# Side-chain swaps in a minibinder against an AsnC family regulator

The target was a bacterial AsnC family transcriptional regulator.

Target sequence: MLDAYDVKLLSALQRKGDAAHVELSESVHLSPSQCARRIERLRKLGYIEKVVCLLSPAALGLQVMAHSLLSLRAHDAAQNASLQQFLLESPEVLECHAQTGDADMILKIVARDLAHLSDFIDRLIAVTGGLASLRTGVVLKSIKTTTELPLRVVG

Starting minibinder sequence: SPLKGDTPVYIDFRPDEGLLREAYLLEPDDARGTVTLLVKDFRRDPSGRYRLVDEFIETRQLRPPQ

Computed backbone of the complex, before any changes:
């Protein structure tokens, strides 16, 4: 269960994942040892999955982001396995979700430029084996991105 | 603009229907919050080739005008 101190700790960690326990203790009003103990418990209970850096795609020369919606004509097990393996191995693919609605899957794709994106889309089409539709749109402007989840006290 | 060029920024490909739509970024207008797109529609002919059948300009509002 999450108490008010846990929610404050998780909120602070979502904003600065490498915050030292001394920093957290000052903002949450617990001792550094209490922060450490609670964080370890939150990790063991699965509230904290992992700690990673968020990088700047633009600074790394990844200038294009796009979303692709795929609908497949037939779901042959061998073709689906080849497509899934291609997607899992493709560093361009940041997210791939099977979803409800008219499209079977949605992809989040990052690329250096439009030529790279176009080449990747060609390879994706080639591996599908039975494409009913593909719609790919390039992000023109990011208005909001966040990894921060809304939190509430539980229990 | 890093997105301006001769490569499409939007693709809608429906091979069972023999339809392809591509859109190309012509110019953004950051002050107005708009982009101008050249839209090309293709249909597959009996030989299996995609032929251009329509071409038009579309302006989209992405954010409120300044």
């Amino acid at each position: 269960m999450l108490d008010a101190y846990d929610v404050k700790l998780l909120s602070a960690l979502q904003r600065k994942g490498d915050a030292a326990h001394v920093e957290l203790s000052e903002s949450v009003h617990l001792s550094p040892s209490q922060c450490a103990r609670r964080i370890e418990r939150l990790r063991k209970l699965g509230y904290i999955e992992k700690v990673v850096c968020l990088l700047s795609p633009a600074a790394l020369g990844l200038q294009v982001m796009a979303h692709s919606l795929l609908s497949l004509r037939a779901h042959d097990a061998a073709q689906n396995a080849s497509l899934q393996q291609f997607l899992l191995e493709s560093p361009e693919v940041l997210e791939c979700h099977a979803q409800t609605g008219d499209a079977d899957m949605i992809l989040k794709i990052v690329a250096r430029d439009l030529a790279h994106l176009s080449d990747f889309i060609d390879r994706l089409i080639a591996v599908t084996g039975g494409l009913a539709s593909l719609r790919t749109g390039v992000v023109l402007k990011s208005i909001k991105t966040t990894t921060e989840l809304p939190l509430r006290v539980v229990g | 603009s890093p997105l301006k060029g001769d490569t499409p920024v939007y693709i809608d490909f429906r091979p069972d229907e023999g339809l392809l739509r591509e859109a190309y970024l012509l110019e953004p207008d950051d002050a107005r919050g708009t982009v101008t797109l050249l839209v090309k529609d293709f249909r597959r002919d009996p030989s299996g080739r995609y032929r251009l059948v329509d071409e038009f300009i579309e302006t989209r509002q992405l954010r409120p005008p300044q």

All structures were predicted, and every binding outcome was computed from them rather than measured.

## Thr7→Tyr

The first mutant, Thr7→Tyr in a binder loop, ranked higher than the start and became the current lead. Threonine had rested against the target's Leu114 alone, whereas tyrosine also reached Ala115 and Ser118. The ring probably helped by covering more of this helix.

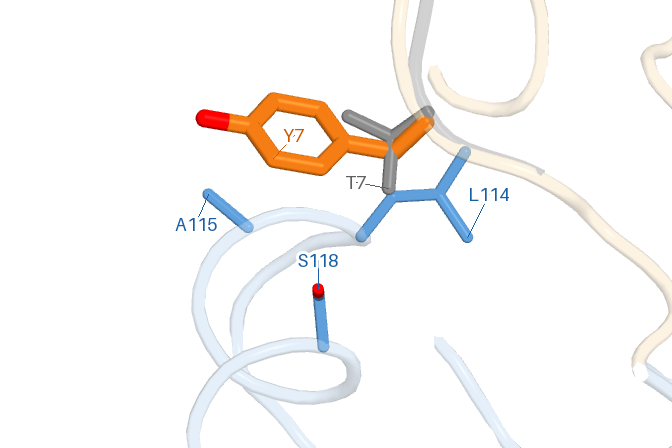
Thr7→Tyr beside target Leu114, Ala115 and Ser118, with the old side chain gray, the new one orange and target residues blue. Throughout, dashed lines are the polar contacts of just the one model drawn; the text follows the consensus of the predictions, so the two can differ.

## Leu62→Phe

Swapping Leu62→Phe in another loop left the ranking essentially unchanged, so leucine stayed. Both side chains lay against the target's Leu140, and the larger ring found no additional partner.

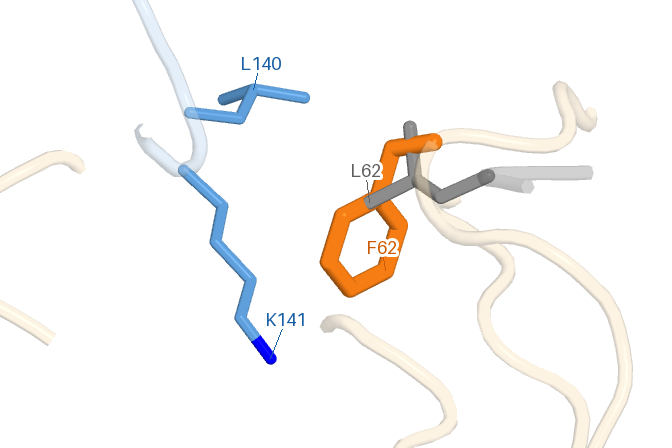
Leu62→Phe near target Leu140 and Lys141.

## Arg63→Tyr

The loop swap Arg63→Tyr was predicted to boost binding and was carried forward. Arginine had only grazed the target's Ile143, while tyrosine settled against its Lys141. Arginine had been near that lysine in the starting model, so relief of charge repulsion may have contributed.

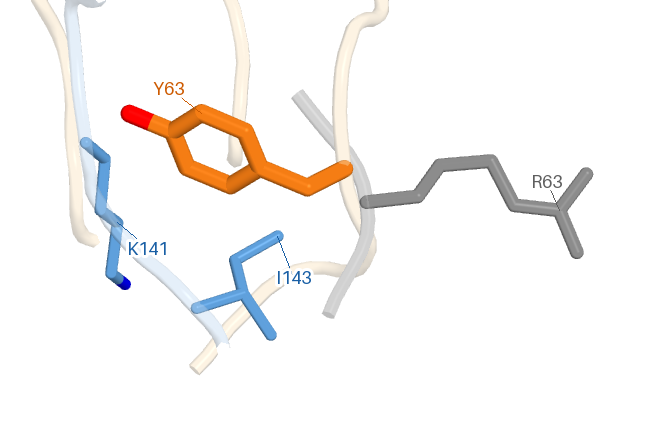
Arg63→Tyr with target Lys141 and Ile143.

## Pro8→Thr/Tyr10→Glu

With Pro8→Thr/Tyr10→Glu, the modelled interface deteriorated sharply, and the pair was dropped. Loop position 8 remained marginal to the interface. In the first strand, tyrosine had brushed target Arg135, Thr136 and Gly137, but glutamate brushed only Thr136. The binder's Asp30 gained a salt bridge to Lys141, yet its Leu3 lost Leu114, Val138 and Leu140. That hydrophobic loss may explain the decline, though neither swap was tested alone.

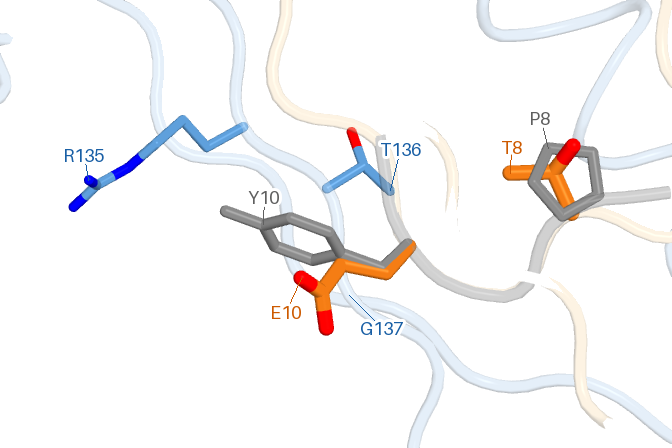
Pro8→Thr/Tyr10→Glu with target Arg135, Thr136 and Gly137.

## Val9→Met/Arg14→His

The first-strand mutant Val9→Met/Arg14→His ranked level with the current lead and was set aside. Methionine kept the backbone hydrogen bond to target Val138 but traded Leu114 for Leu140. Histidine removed a like charge near the target's Arg135 and met Ser133, while the binder's Leu62 gained contact with Leu140. Together these shifts brought no clear advantage.

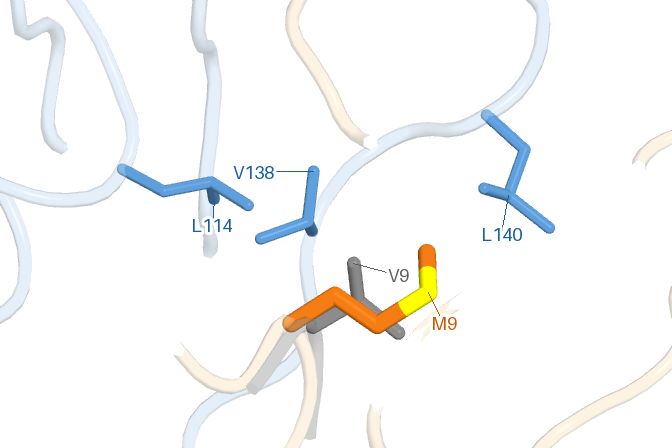
Val9→Met among target Leu114, Val138 and Leu140.

## Phe13→Ser

Computed binding went down with Phe13→Ser in the first strand, so phenylalanine was retained. The backbone hydrogen bond to target Leu134 survived, but the small, polar serine could not replace the ring against Ile125 and Leu131, probably leaving this hydrophobic patch uncovered. The binder's Asp16 also stopped packing against Arg73.

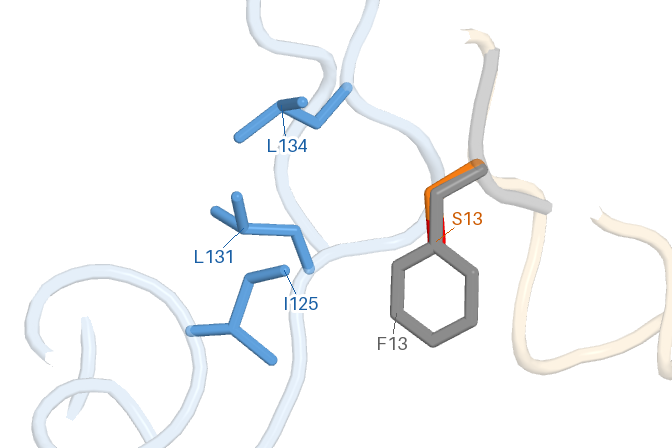
Phe13→Ser facing target Ile125, Leu131 and Leu134.

## Pro2→Thr/Pro8→Tyr

Two loop swaps, Pro2→Thr/Pro8→Tyr, made little difference to the ranking and were not kept. Threonine, like proline, only skimmed the target's Gln63. Tyr8 exchanged a glancing contact with target Leu114 for a firmer one with Ser118, and the binder's Ile11 leaned on Thr136. Added contact did not guarantee a better rank.

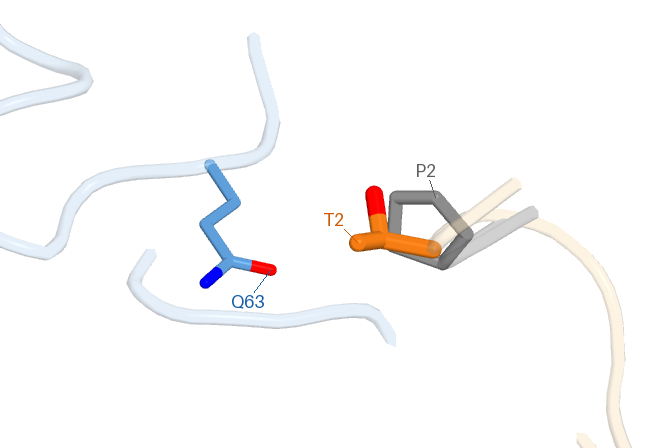
Pro2→Thr near target Gln63.

## Asp16→Tyr/Pro28→Phe

The modelled interface improved with Asp16→Tyr/Pro28→Phe, which became the current lead. At loop position 16, a salt bridge to target Arg73 gave way to a hydrogen bond, and the ring lay against Arg73, Gly130 and Leu131. In the second strand, where proline had lacked a stable partner, phenylalanine met the target's Leu140 and Lys141.

Elsewhere in the binder, Asp30 formed a salt bridge with Lys141 and Tyr10 settled on Thr136, although Leu3 lost Leu140. Both new rings plausibly buried more surface, but their contributions could not be separated.

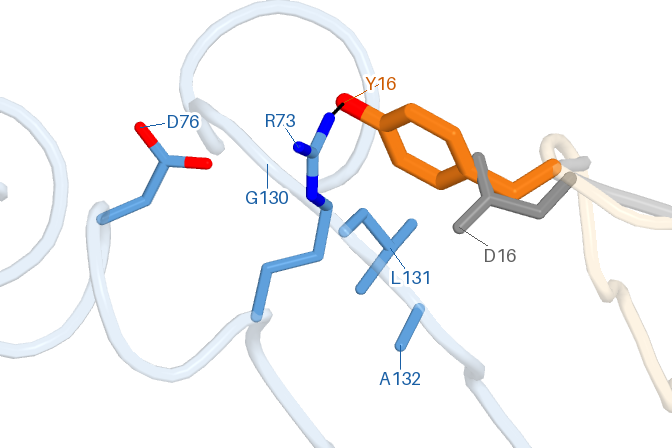
Asp16→Tyr with target Arg73, Gly130 and Leu131.

## Pro2→Tyr

Pro2→Tyr ranked about the same as the current lead and was not adopted. Near the binder's amino terminus, a faint contact with target Leu114 was replaced by packing against the target's Gln63, apparently too peripheral to matter.

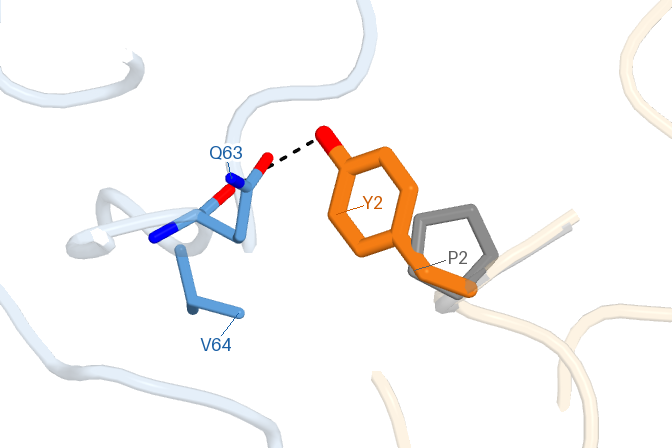
Pro2→Tyr beside target Gln63 and Val64.

## Tyr63→Ser

Computed binding held steady with Tyr63→Ser, and tyrosine stayed in place. Serine gave up the ring's contacts with target Lys141 and Ile143, while the binder's Leu3 regained Leu140 and its Tyr10 lost Thr136. This tolerance suggested that the earlier gain at position 63 owed more to removing arginine than to adding a ring.

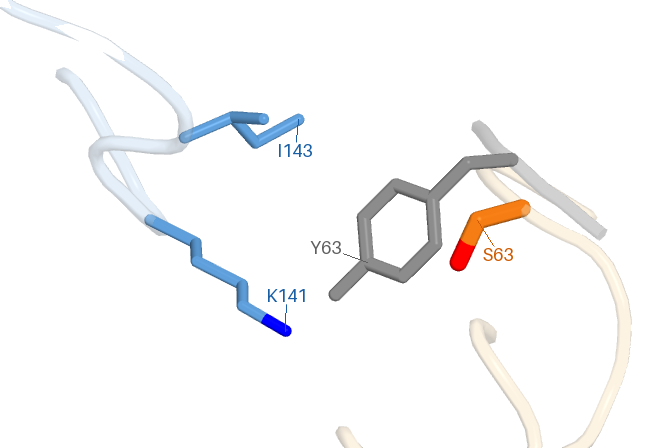
Tyr63→Ser near target Lys141 and Ile143.

## Phe13→Asn

Phe13→Asn was predicted to diminish binding and was discarded. Like serine, asparagine preserved the backbone bond to target Leu134 but lost Ile125 and Leu131. A polar amide seemed a poor match for these aliphatic side chains.

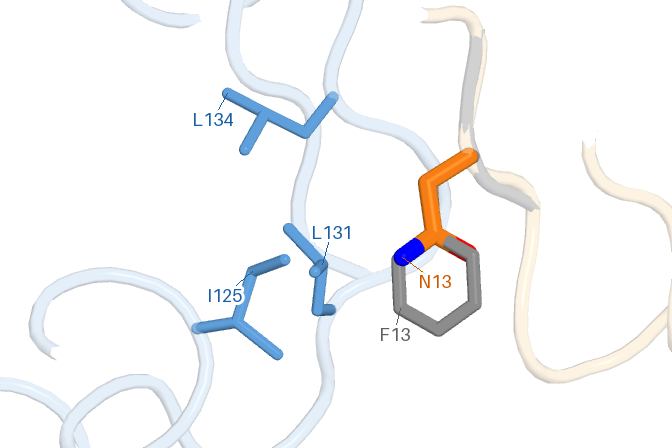
Phe13→Asn with target Ile125, Leu131 and Leu134.

## Ile11→Tyr/Leu62→Tyr

The mutant Ile11→Tyr/Leu62→Tyr ranked alongside the current lead without replacing it. In the first strand, Tyr11 added packing to the existing backbone bond with target Thr136, whereas Tyr62 lost leucine's light touch on Leu140. Among other binder residues, Tyr16 gained Ala132, Leu3 moved from Leu114 to Leu140, and Tyr63 left Lys141 and Ile143. Gains and losses may have cancelled.

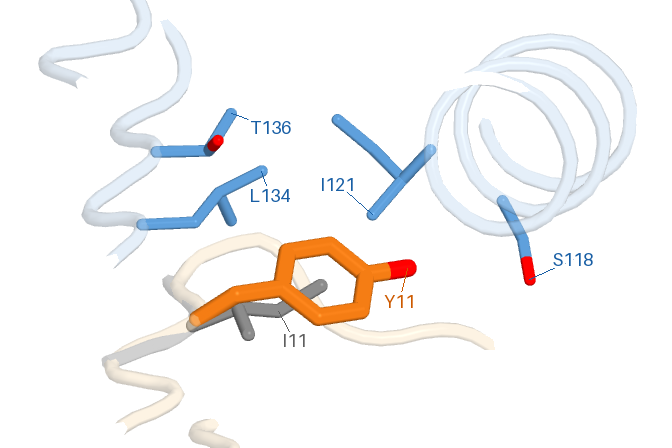
Ile11→Tyr among target Ser118, Ile121, Leu134 and Thr136.

## Phe13→Glu/Tyr63→Gln

Phe13→Glu/Tyr63→Gln ranked far worse and was rejected. Glutamate kept the backbone bond to target Leu134 but lost Ile125 and Leu131, and glutamine only grazed Lys141 and Ile143. New contacts from the binder's Leu3 to Leu140 and Arg14 to Ser133 did not compensate. Since position 63 had tolerated serine, a charge at the hydrophobic patch was the likelier cause, although this mutant did not isolate it.

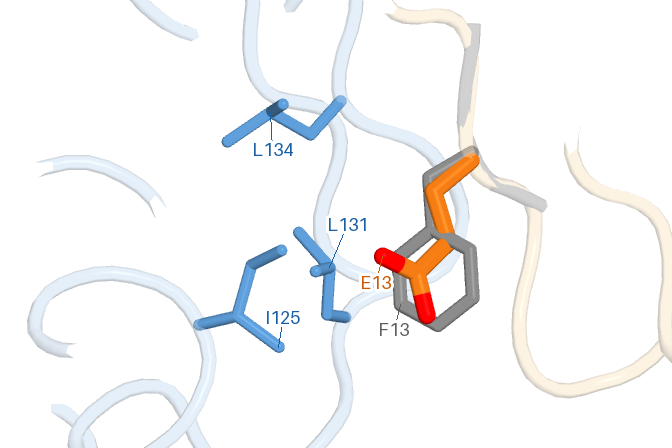
Phe13→Glu facing target Ile125, Leu131 and Leu134.

## Tyr10→Ile

The ranking hardly moved with Tyr10→Ile, which was not retained. Contact with target Thr136 loosened, while the binder's Ile11 gained Ile121, its Leu3 gained Leu140 and its Tyr63 lost Lys141. An aromatic ring thus appeared dispensable here, at least when a strand-favoring hydrophobic residue replaced it.

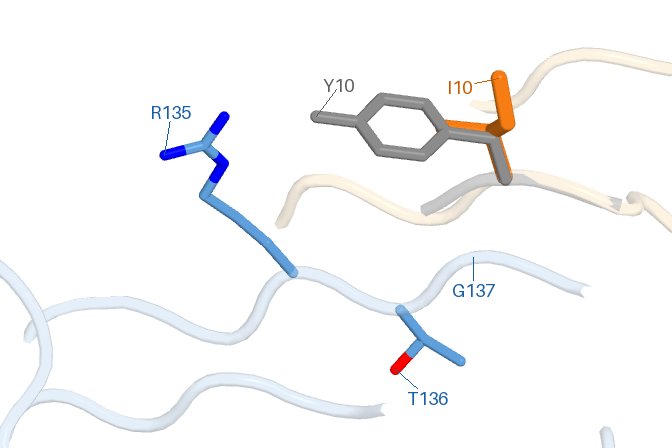
Tyr10→Ile along target Arg135, Thr136 and Gly137.

## Arg14→Pro/Phe28→Leu

Computed binding went down steeply with Arg14→Pro/Phe28→Leu, and the current lead stood. Proline removed the like charge near target Arg135, which formed a salt bridge with the binder's Asp12. Leucine kept target Leu140 but lost Lys141. Among other shifts, the binder's Phe13 lost Leu131 and its Tyr16 lost Gly130. Proline, with its constrained backbone, may have distorted the first strand, but the smaller side chain at position 28 could also have contributed.

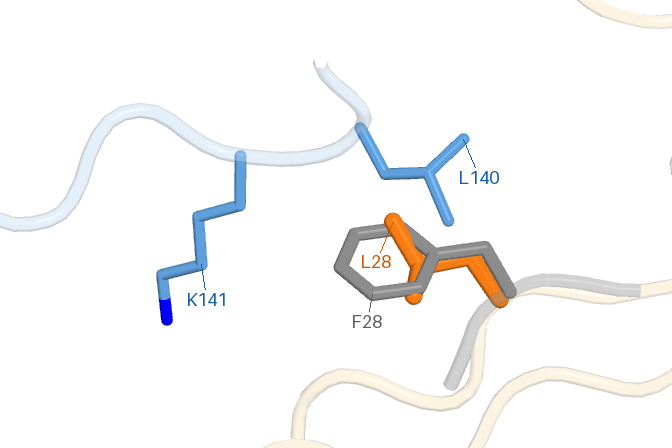
Phe28→Leu beside target Leu140 and Lys141.

## Leu25→Val/Tyr63→Trp

Leu25→Val/Tyr63→Trp ranked lower and was dropped. Second-strand position 25 only skimmed target Leu140 with either residue, and tryptophan held Lys141 but lost Ile143. The binder's Phe28 also lost Lys141, while its Leu3 and Tyr10 changed partners. The bulky indole may have crowded Phe28, or valine may have altered the binder's own packing.

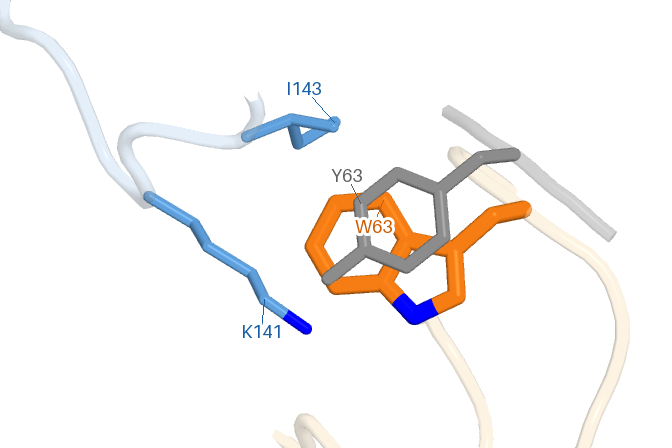
Tyr63→Trp with target Lys141 and Ile143.

## Phe13→Leu

Phe13→Leu left computed binding much as it was, and phenylalanine remained. Leucine lost target Leu131 but kept Ile125 and the backbone bond to Leu134. Set against the polar replacements, this suggested that hydrophobic contact mattered more than aromaticity.

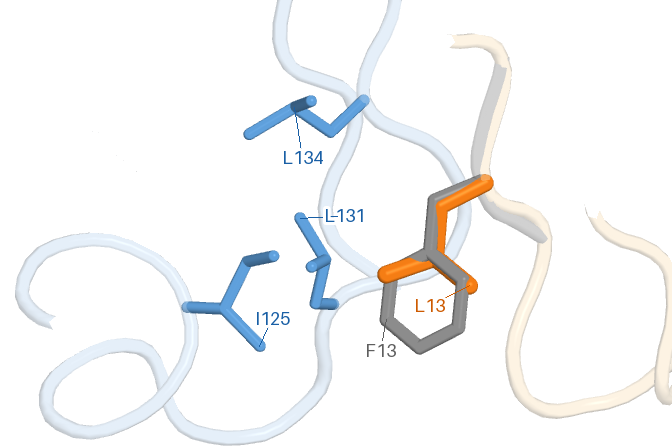
Phe13→Leu near target Ile125, Leu131 and Leu134.

## Tyr7→His

The swap Tyr7→His ranked on a par with the current lead and was not carried forward. Histidine still covered target Leu114 and Ala115, and it hydrogen-bonded to Ser118, which apparently substituted for tyrosine's packing there.

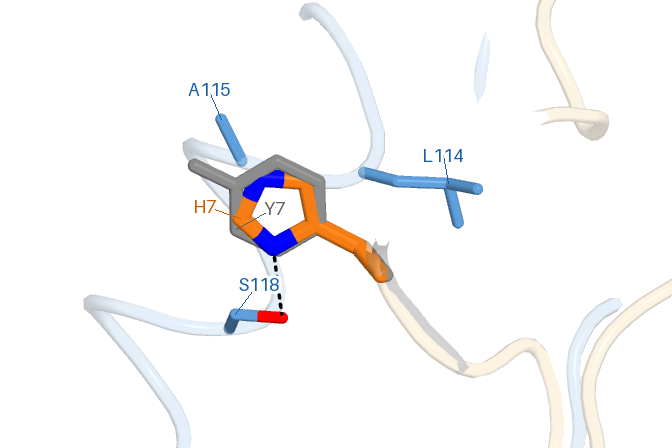
Tyr7→His beside target Leu114, Ala115 and Ser118.

## Tyr7→Ile

With Tyr7→Ile the modelled interface deteriorated, so tyrosine was kept. Isoleucine retained target Leu114 and Ala115 but, like the original threonine, missed Ser118. Reaching that serine seemed to distinguish the two rings from the shorter, β-branched residues.

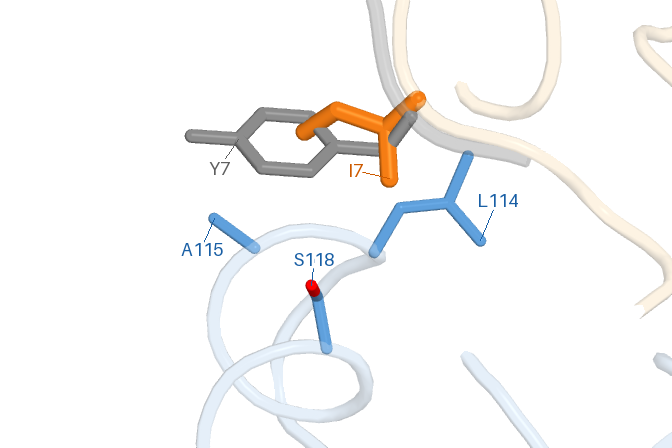
Tyr7→Ile with target Leu114, Ala115 and Ser118.

## Thr7→Tyr/Asp16→Tyr/Pro28→Phe/Arg63→Tyr

The best design overall combined Thr7→Tyr/Asp16→Tyr/Pro28→Phe/Arg63→Tyr. It ranked far higher than the start, and its interface was predicted with confidence.

Final sequence: SPLKGDYPVYIDFRPYEGLLREAYLLEFDDARGTVTLLVKDFRRDPSGRYRLVDEFIETRQLYPPQ

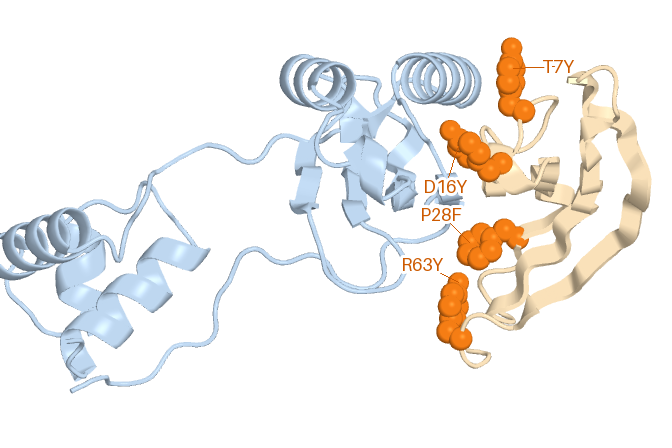
The final complex, with the target pale blue, the binder pale orange and the side chains that differ from the start as orange spheres.

The predictions favored a binder strand whose residues 9, 11 and 13 made backbone hydrogen bonds to target Val138, Thr136 and Leu134. Position 13 needed a hydrophobic side chain, phenylalanine or leucine, against Ile125, and position 7 did best with tyrosine or histidine reaching from Leu114 to Ser118. The binder's Tyr16 and Phe28 were favored as a pair, the first at target Arg73 and Leu131, the second at Leu140 and Lys141. Near that lysine, binder position 63 accepted uncharged tyrosine or serine.

The models argued against polar residues at binder position 13, β-branched ones at 7 and arginine at 63. Pro8→Thr/Tyr10→Glu, Arg14→Pro/Phe28→Leu and Leu25→Val/Tyr63→Trp were disfavored as pairs, and larger side chains at positions 2 and 62 offered no predicted benefit.